A binder for the Rap1a immunity protein domain-containing protein from Rhizobiaceae faces a mixed chemical problem. The site is mostly helical, and its acidic side chains, which are costly to strip of water, lie among tyrosine rings and other nonpolar groups. Every structure and binding outcome here is a prediction, with no experimental measurement behind it.

The target sequence, which may be one domain of the protein: MRAGIANEILRAACAATVALPLVSEAALAERADISNHAMLGKMDPDERYPFIAGIIEGIAYHRYKAGGKDSQAMNCVYDWFYDDAKAVDQIYESFAEFPDYPPASVIDALVSRKCGKQ

The starting design, a 69-residue minibinder: VFPGLSRKELMEIFEELMRKARKKAKNLDRFFEQVRKFRADQFYYIRNGDIEGLRRLTLKSEEYLRSLQ

In silico complex, binder last:
Amino acid sequence: MRAGIANEILRAACAATVALPLVSEAALAERADISNHAMLGKMDPDERYPFIAGIIEGIAYHRYKAGGKDSQAMNCVYDWFYDDAKAVDQIYESFAEFPDYPPASVIDALVSRKCGKQ
Amino acid sequence: VFPGLSRKELMEIFEELMRKARKKAKNLDRFFEQVRKFRADQFYYIRNGDIEGLRRLTLKSEEYLRSLQ
Repeated sequence: MRAGIANEILRAACAATVALPLVSEAALAERADISNHAMLGKMDPDERYPFIAGIIEGIAYHRYKAGGKDSQAMNCVYDWFYDDAKAVDQIYESFAEFPDYPPASVIDALVSRKCGKQ
Repeated sequence: VFPGLSRKELMEIFEELMRKARKKAKNLDRFFEQVRKFRADQFYYIRNGDIEGLRRLTLKSEEYLRSLQ
């Protein structure tokens, strides 16, 4: 459906913008959006801890279920994250070391080093 | 019961309550479902700047912990 002259001008401006190499930028933006550096950079600083804690809780629950509902594998993750004063700092250090990886992938690798692989 | 506390203080109390609840919970599937719901609400309240919501969440978390006694 055609609109007035203002809409045709906007469509022409959009068409001129299509000449840019947007495909490469869109692909880079999508990859950057799943990286821990990009995701954490978009967050309010106060959202970061709950975000990390949620990932830890998901990993802990997965270990519990995968272990046949044995709490021991789960407890290692919880005891490290909640009771080790350095755990959050270690997670952030791992993010800085691997800035292009998704947060859950980085945290899962660190948990595997602390608590063993599933 | 948490009047006058900052966002950070409310979040710290919530974390301590969840730490205690995990140790006391007998049904871990139910515990994890409850934690998931609490985290979703926490994110919503933080993102919207809703400190009263965070206060209510902390109260609900304390009530949940007491229910595990």

The binder meets the target with two helices. Each design below is made from the running best and compared with it.

For F31Y, in binder helix 2, the prediction is a setback. F31 only grazes target Y78, and Y31 just brushes target E57 and Y78, so the added hydroxyl apparently finds no partner. Binder R22 also loses its salt bridge to target D79. The starting design remains the running best.

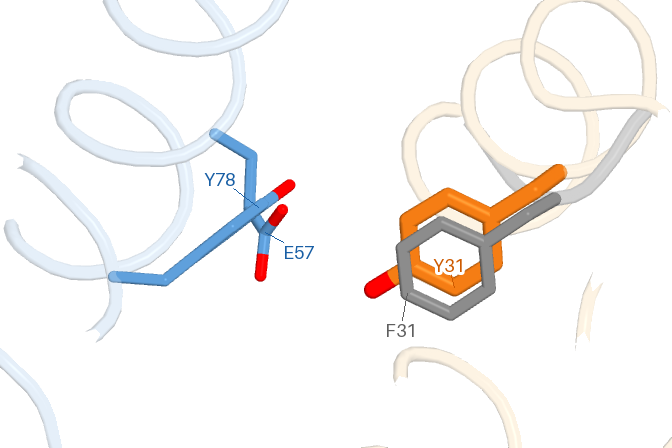
F31Y near target E57 and Y78, with the old side chain in gray, the new one in orange and target residues in blue. Each close-up shows one of several predicted models, with close polar atoms joined by dashes; only those that persist from model to model count as bonds in the text.

The design with R19W and R39N shows a large loss in predicted affinity. In helix 1, R19 hydrogen-bonds to the backbone of target Y82 and pairs with target D83. In helix 2, R39 pairs with target E57 and hydrogen-bonds to target Y82. With both replaced, the binder cannot be placed reliably. Losing two positive charges at an acidic site is a plausible cause, but their effects cannot be separated.

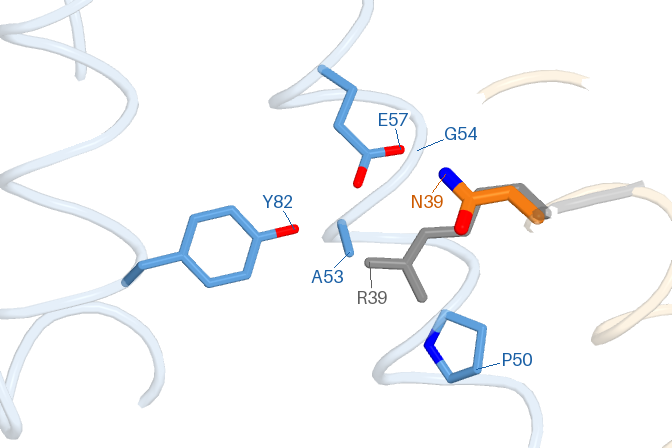
R39N overlaid on the earlier design's pose, near target P50, E57 and Y82.

R22I, in helix 1, is predicted to be highly favorable for binding. R22 lies against target Y78 and makes polar links to target N75 and D79. I22 gives up those links and rests on target M74 and Y78, suggesting that this patch suits a compact hydrophobe. Elsewhere, binder K23 gains a salt bridge to target D83, and binder F31 settles onto target Y78. R22I is carried forward.

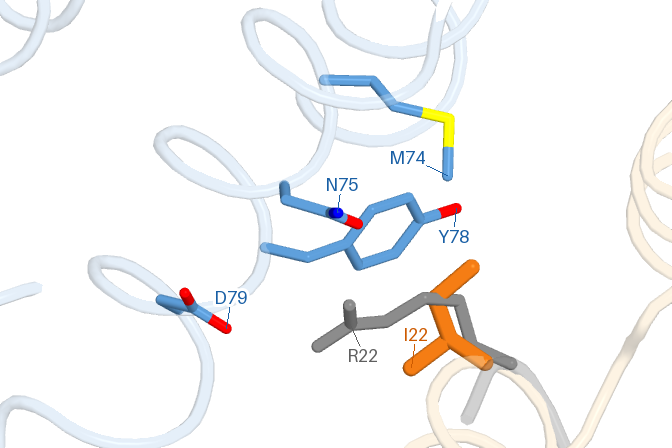
R22I among target M74, N75, Y78 and D79.

Note that F43W, in helix 2, is expected to weaken the complex. F43 covers target E47 and F51, whereas W43 keeps only the latter. The larger indole may fit this surface less well, and the phenylalanine stays.

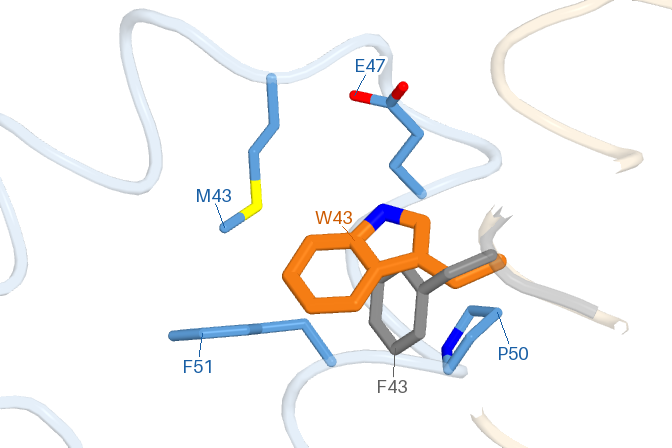
F43W beside target M43, E47, P50 and F51.

The computed result for R39Y is a large setback. The salt bridge from R39 to target E57 disappears, and the binder adopts a different pose. There Y39 hydrogen-bonds to the backbone of target A12 and A16 and lies against target A15, G54 and E57 as well. These new contacts apparently cannot replace the charge pair and the original arrangement.

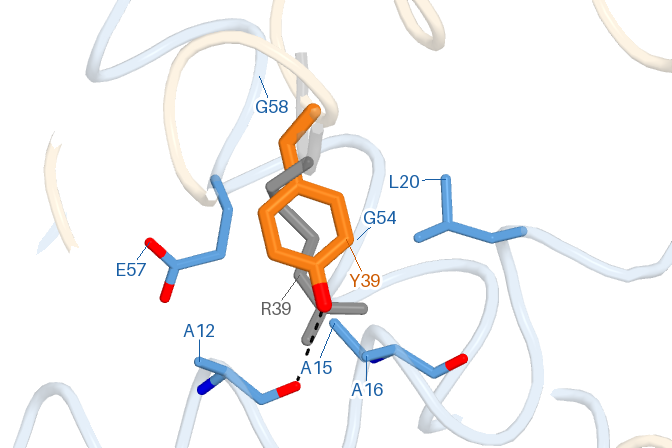
R39Y near target A12, A16, G54 and E57, with the old binder overlaid on the new pose.

R36L, in helix 2, brings a large drop in predicted affinity. R36 has no persistent target contact, while L36 reaches target E57. Other contacts shift in both directions, with binder D29 and F32 losing their hold on target Y64 and binder E15 losing its hydrogen bond to target Y82. That rearrangement may outweigh the new contact.

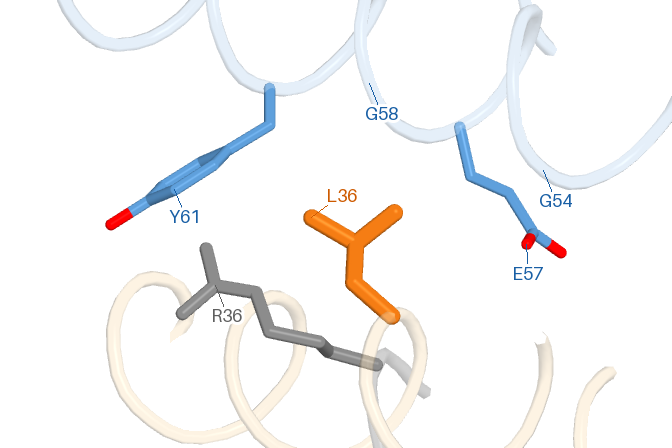
R36L beside target G54, E57, G58 and Y61.

R7K and F31Y together are modelled as favorable for binding. In helix 1, R7 pairs with target D46, whereas K7 pairs with target D44. Y31 keeps the ring contact that F31 makes with target Y78 and adds a hydrogen bond to it. The hydroxyl now has a partner, perhaps because I22 has changed its surroundings, but neither substitution is tested alone in this background. Both join R22I in the running best.

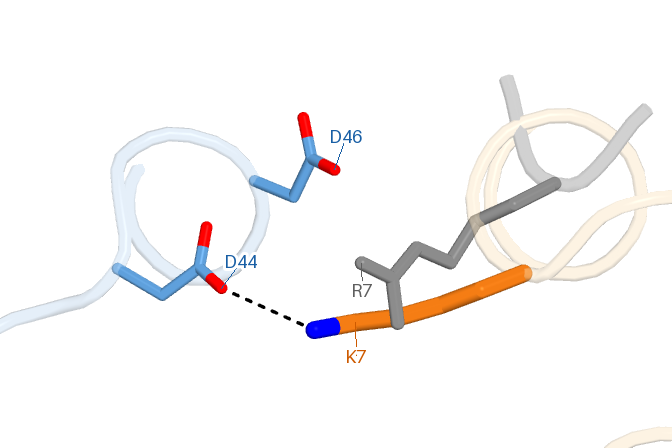
R7K with target D44 and D46.

The reversal I22R is expected to weaken the complex greatly. I22 spans target M74, Y78 and Y82, while arginine keeps only target Y78. Binder D29 also loses its hydrogen bond to target Y64. Both directions of this exchange thus point to the value of nonpolar packing at position 22.

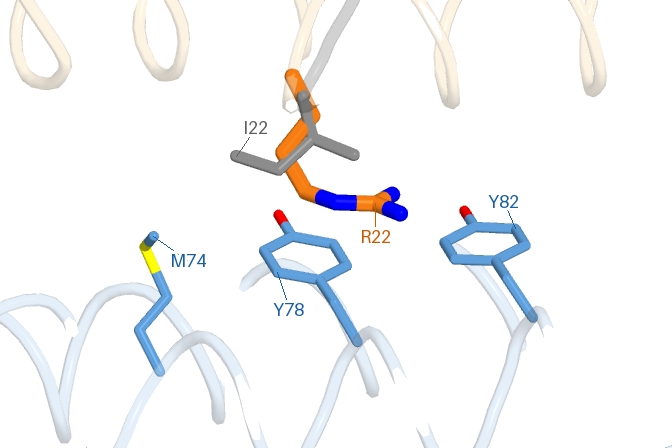
I22R against target M74, Y78 and Y82.

For E15L with Q42L, the prediction is a major setback. E15, in helix 1, rests on target Y49, and Q42, in helix 2, only skims target P50. The double substitution yields no dependable bound structure, so there are no new contacts to explain the loss or to show which leucine matters more.

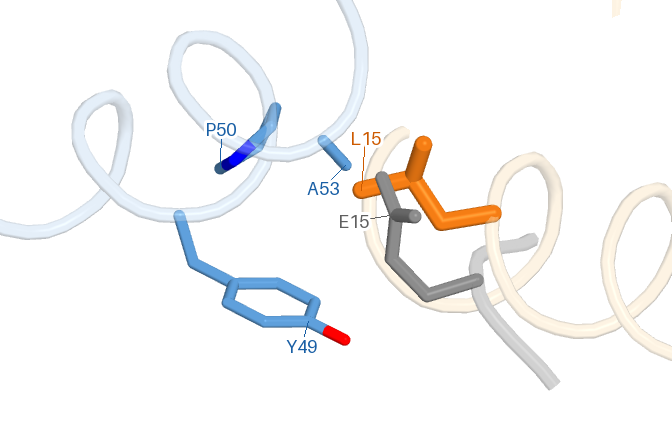
E15L near target Y49, P50 and A53.

The D29G design suffers a steep loss of predicted affinity. D29, in helix 2, hydrogen-bonds to target Y64 and forms a salt bridge with target K69, a positive charge at this largely acidic site. Glycine keeps neither interaction, and its flexibility may also destabilize the helix.

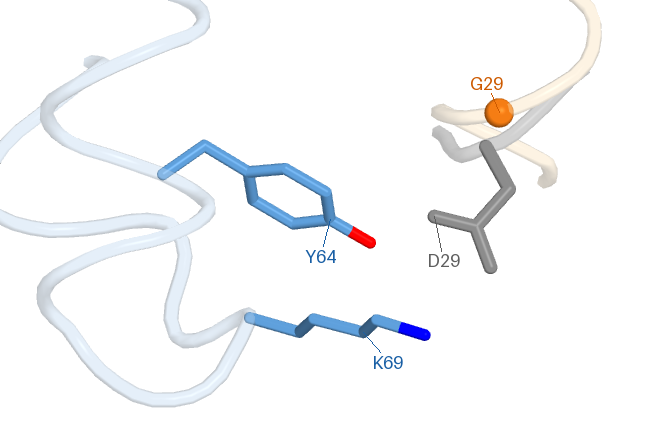
D29G with target Y64 and K69.

M18Q combined with Q42D is computed to be very unfavorable for binding. M18, in helix 1, makes only glancing contact with target E57 and Y82, as Q42 does with target P50, yet this design cannot be positioned with confidence. M18 might support the binder's own fold, or aspartate might be repelled by the acidic surface. The contacts do not settle it.

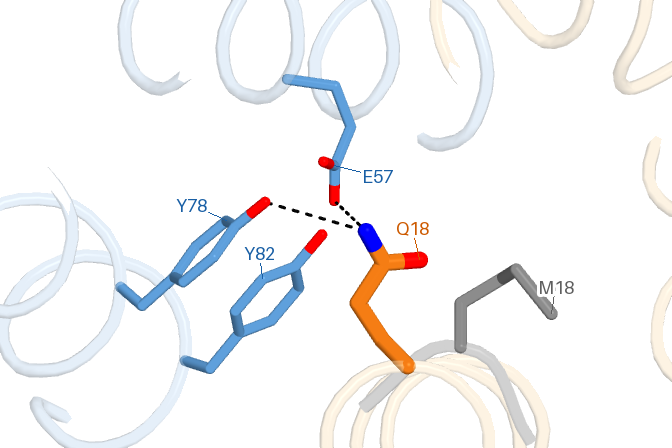
M18Q near target E57, Y78 and Y82.

Note that L28M with I46V, both in helix 2, is expected to weaken the complex substantially. M28 meets target Y64 and M74 just as L28 does, and V46 adds target D46 and P50 to the contact I46 has with target E47. Meanwhile, binder I22 slips off target M74. The contacts do not clearly explain so large a loss, a reminder that touching more residues need not mean a better fit.

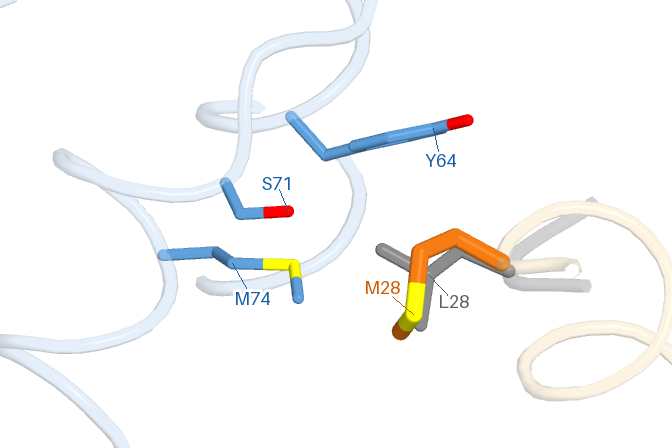
L28M beside target Y64, S71 and M74.

The modelled outcome for Q42R is a large setback. Arginine lies against target P50, which glutamine hardly reaches. Farther along the interface, however, binder Y31 trades its contacts with target Y78 for a hydrogen bond to target E57, and binder I22 leaves target M74. The longer side chain may gain its local contact by unsettling that patch.

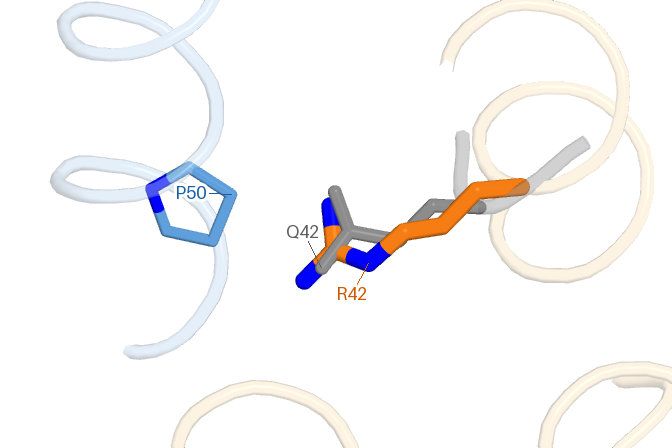
Q42R next to target P50.

R39Y, now made in the design carrying K7, I22 and Y31, again gives a large loss in predicted affinity. R39 lies over target G54 and pairs with target E57, and with tyrosine no reliable pose emerges. Every replacement tried here removes the positive charge, which suggests that the salt bridge helps position the binder.

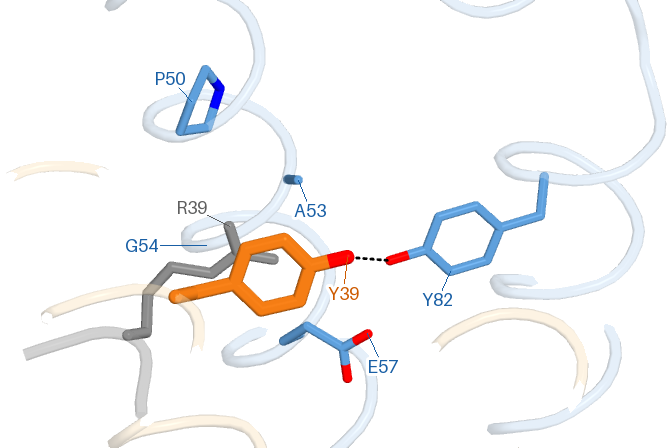
R39Y among target P50, A53, G54, E57 and Y82.

R36L, repeated on the current running best, is predicted to be favorable for binding. R36 still has no lasting partner, but L36 now rests on target Y61 as well as target E57. Binder E15 gains a hydrogen bond to target Y49, and binder K7 switches from target D44 to target D46. Only R7K and F31Y distinguish this design from the earlier R36L, so together they may let leucine reach the tyrosine ring. R36L is carried forward.

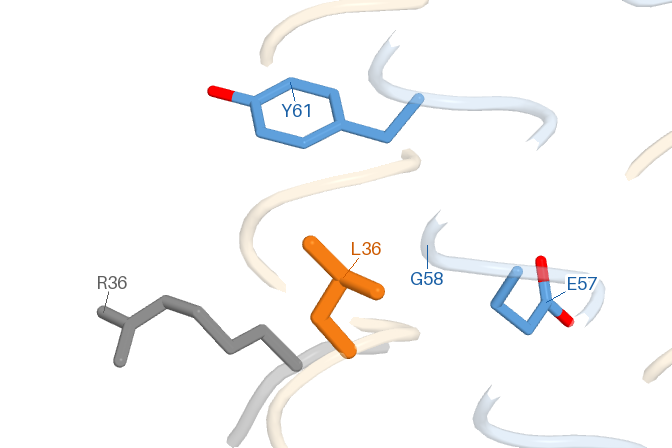
R36L against target E57, G58 and Y61.

R19L together with D29K is expected to weaken the complex severely. R19 lies on target Y82, and D29 holds target Y64 and K69. The new design has no trustworthy placement. Putting a lysine opposite target K69 would turn attraction into repulsion, a likely cause given the D29G result, although R19L may contribute.

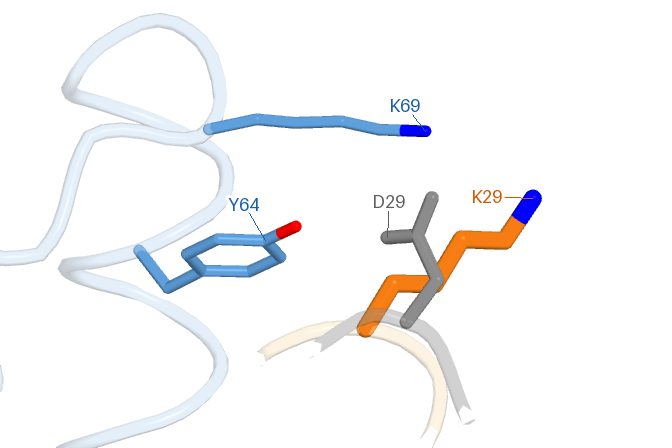
D29K overlaid on the earlier design's pose, with target Y64 and K69.

For F43K with R47H, both in helix 2, the prediction is a large setback. F43 covers target E47, P50 and F51, whereas K43 finds no stable contact. H47 offers target E47 a hydrogen bond in place of the salt bridge and packing of R47. Either loss could account for the result.

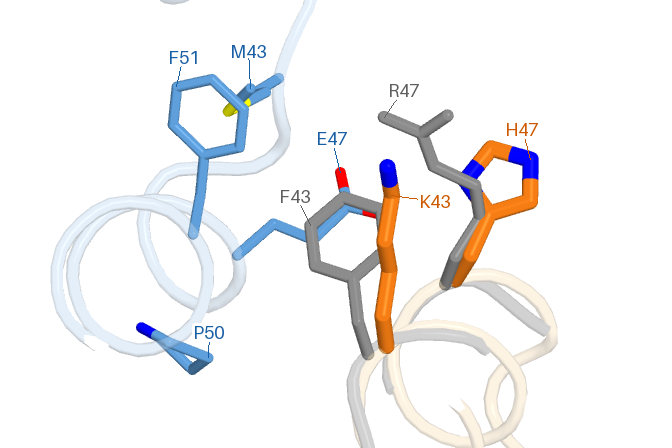
F43K and R47H near target M43, E47, P50 and F51.

V35R, in helix 2, leads to a sharp fall in predicted affinity. V35 sits against target E57, and R35 adds a salt bridge to it while also reaching target Y78. However, binder Y31 loses its hydrogen bonds to those same residues, and binder I22 leaves target Y82. The arginine appears to compete for partners that are already well served.

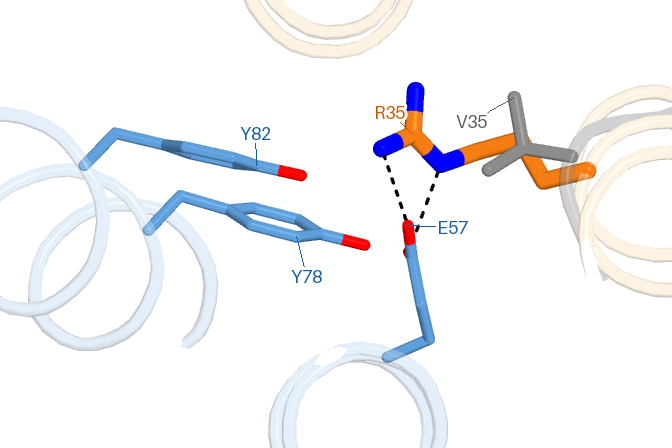
V35R among target E57, Y78 and Y82.

R19I is predicted to be about neutral for binding. Arginine and isoleucine both lie against target Y82, so in this background position 19 seems to contribute through its hydrocarbon surface more than its charge. The running best stays as it is, with R19.

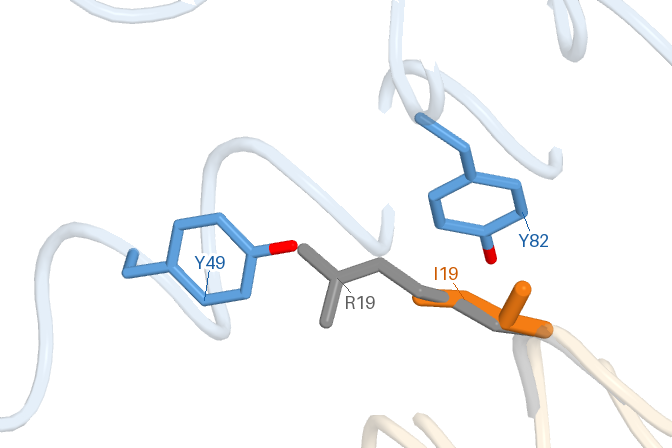
R19I with target Y49 and Y82.

The best design overall carries R7K, R22I, F31Y and R36L. It is predicted to bind far better than the starting design, and its interface is modelled with confidence.

Its sequence: VFPGLSKKELMEIFEELMRKAIKKAKNLDRYFEQVLKFRADQFYYIRNGDIEGLRRLTLKSEEYLRSLQ

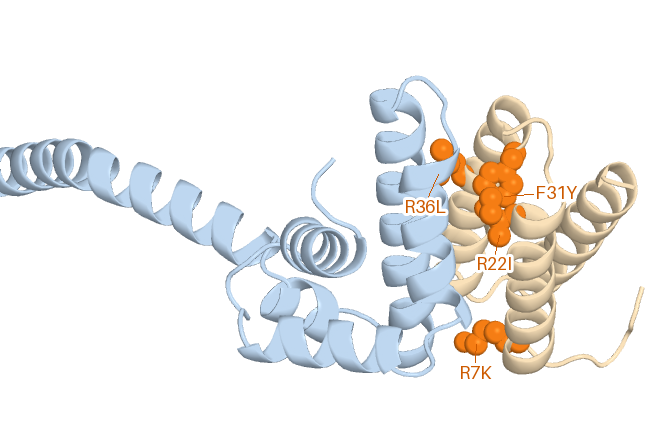
The whole final complex, with the target in pale blue, the binder in pale orange and the side chains that differ from the start as orange spheres.

For this target, the predictions favor close nonpolar packing held in register by specific charge pairs. The patch formed by target Y61, Y64, M74, Y78 and Y82 is covered by binder I22, L28, F32 and L36. The clearest preference there is for isoleucine over arginine at position 22. Beside it, binder Y31 hydrogen-bonds to target E57 and Y78, an arrangement that seems to need a small neighbor such as V35. A second patch, around target P50 and F51, favors phenylalanine at binder position 43, with binder M11 and I46 alongside.

Among the charges, the predictions favor arginine at binder position 39 opposite target E57, and aspartate at position 29 opposite target K69 and Y64. Binder K7 and R47 complement target D46 and E47, though their separate contributions are untested. Binder position 19 tolerates isoleucine.

The predictions argue against removing the charges at binder positions 29 and 39, enlarging the ring at 43, or adding arginine at 35 or 42. Paired changes involving lightly engaged residues, such as binder M18 and Q42, also fare poorly. Finally, Y31 and L36 each lose in one background and belong to an improved design in another, so a substitution is best judged by its effect on the whole interface and is worth revisiting once its neighbors change.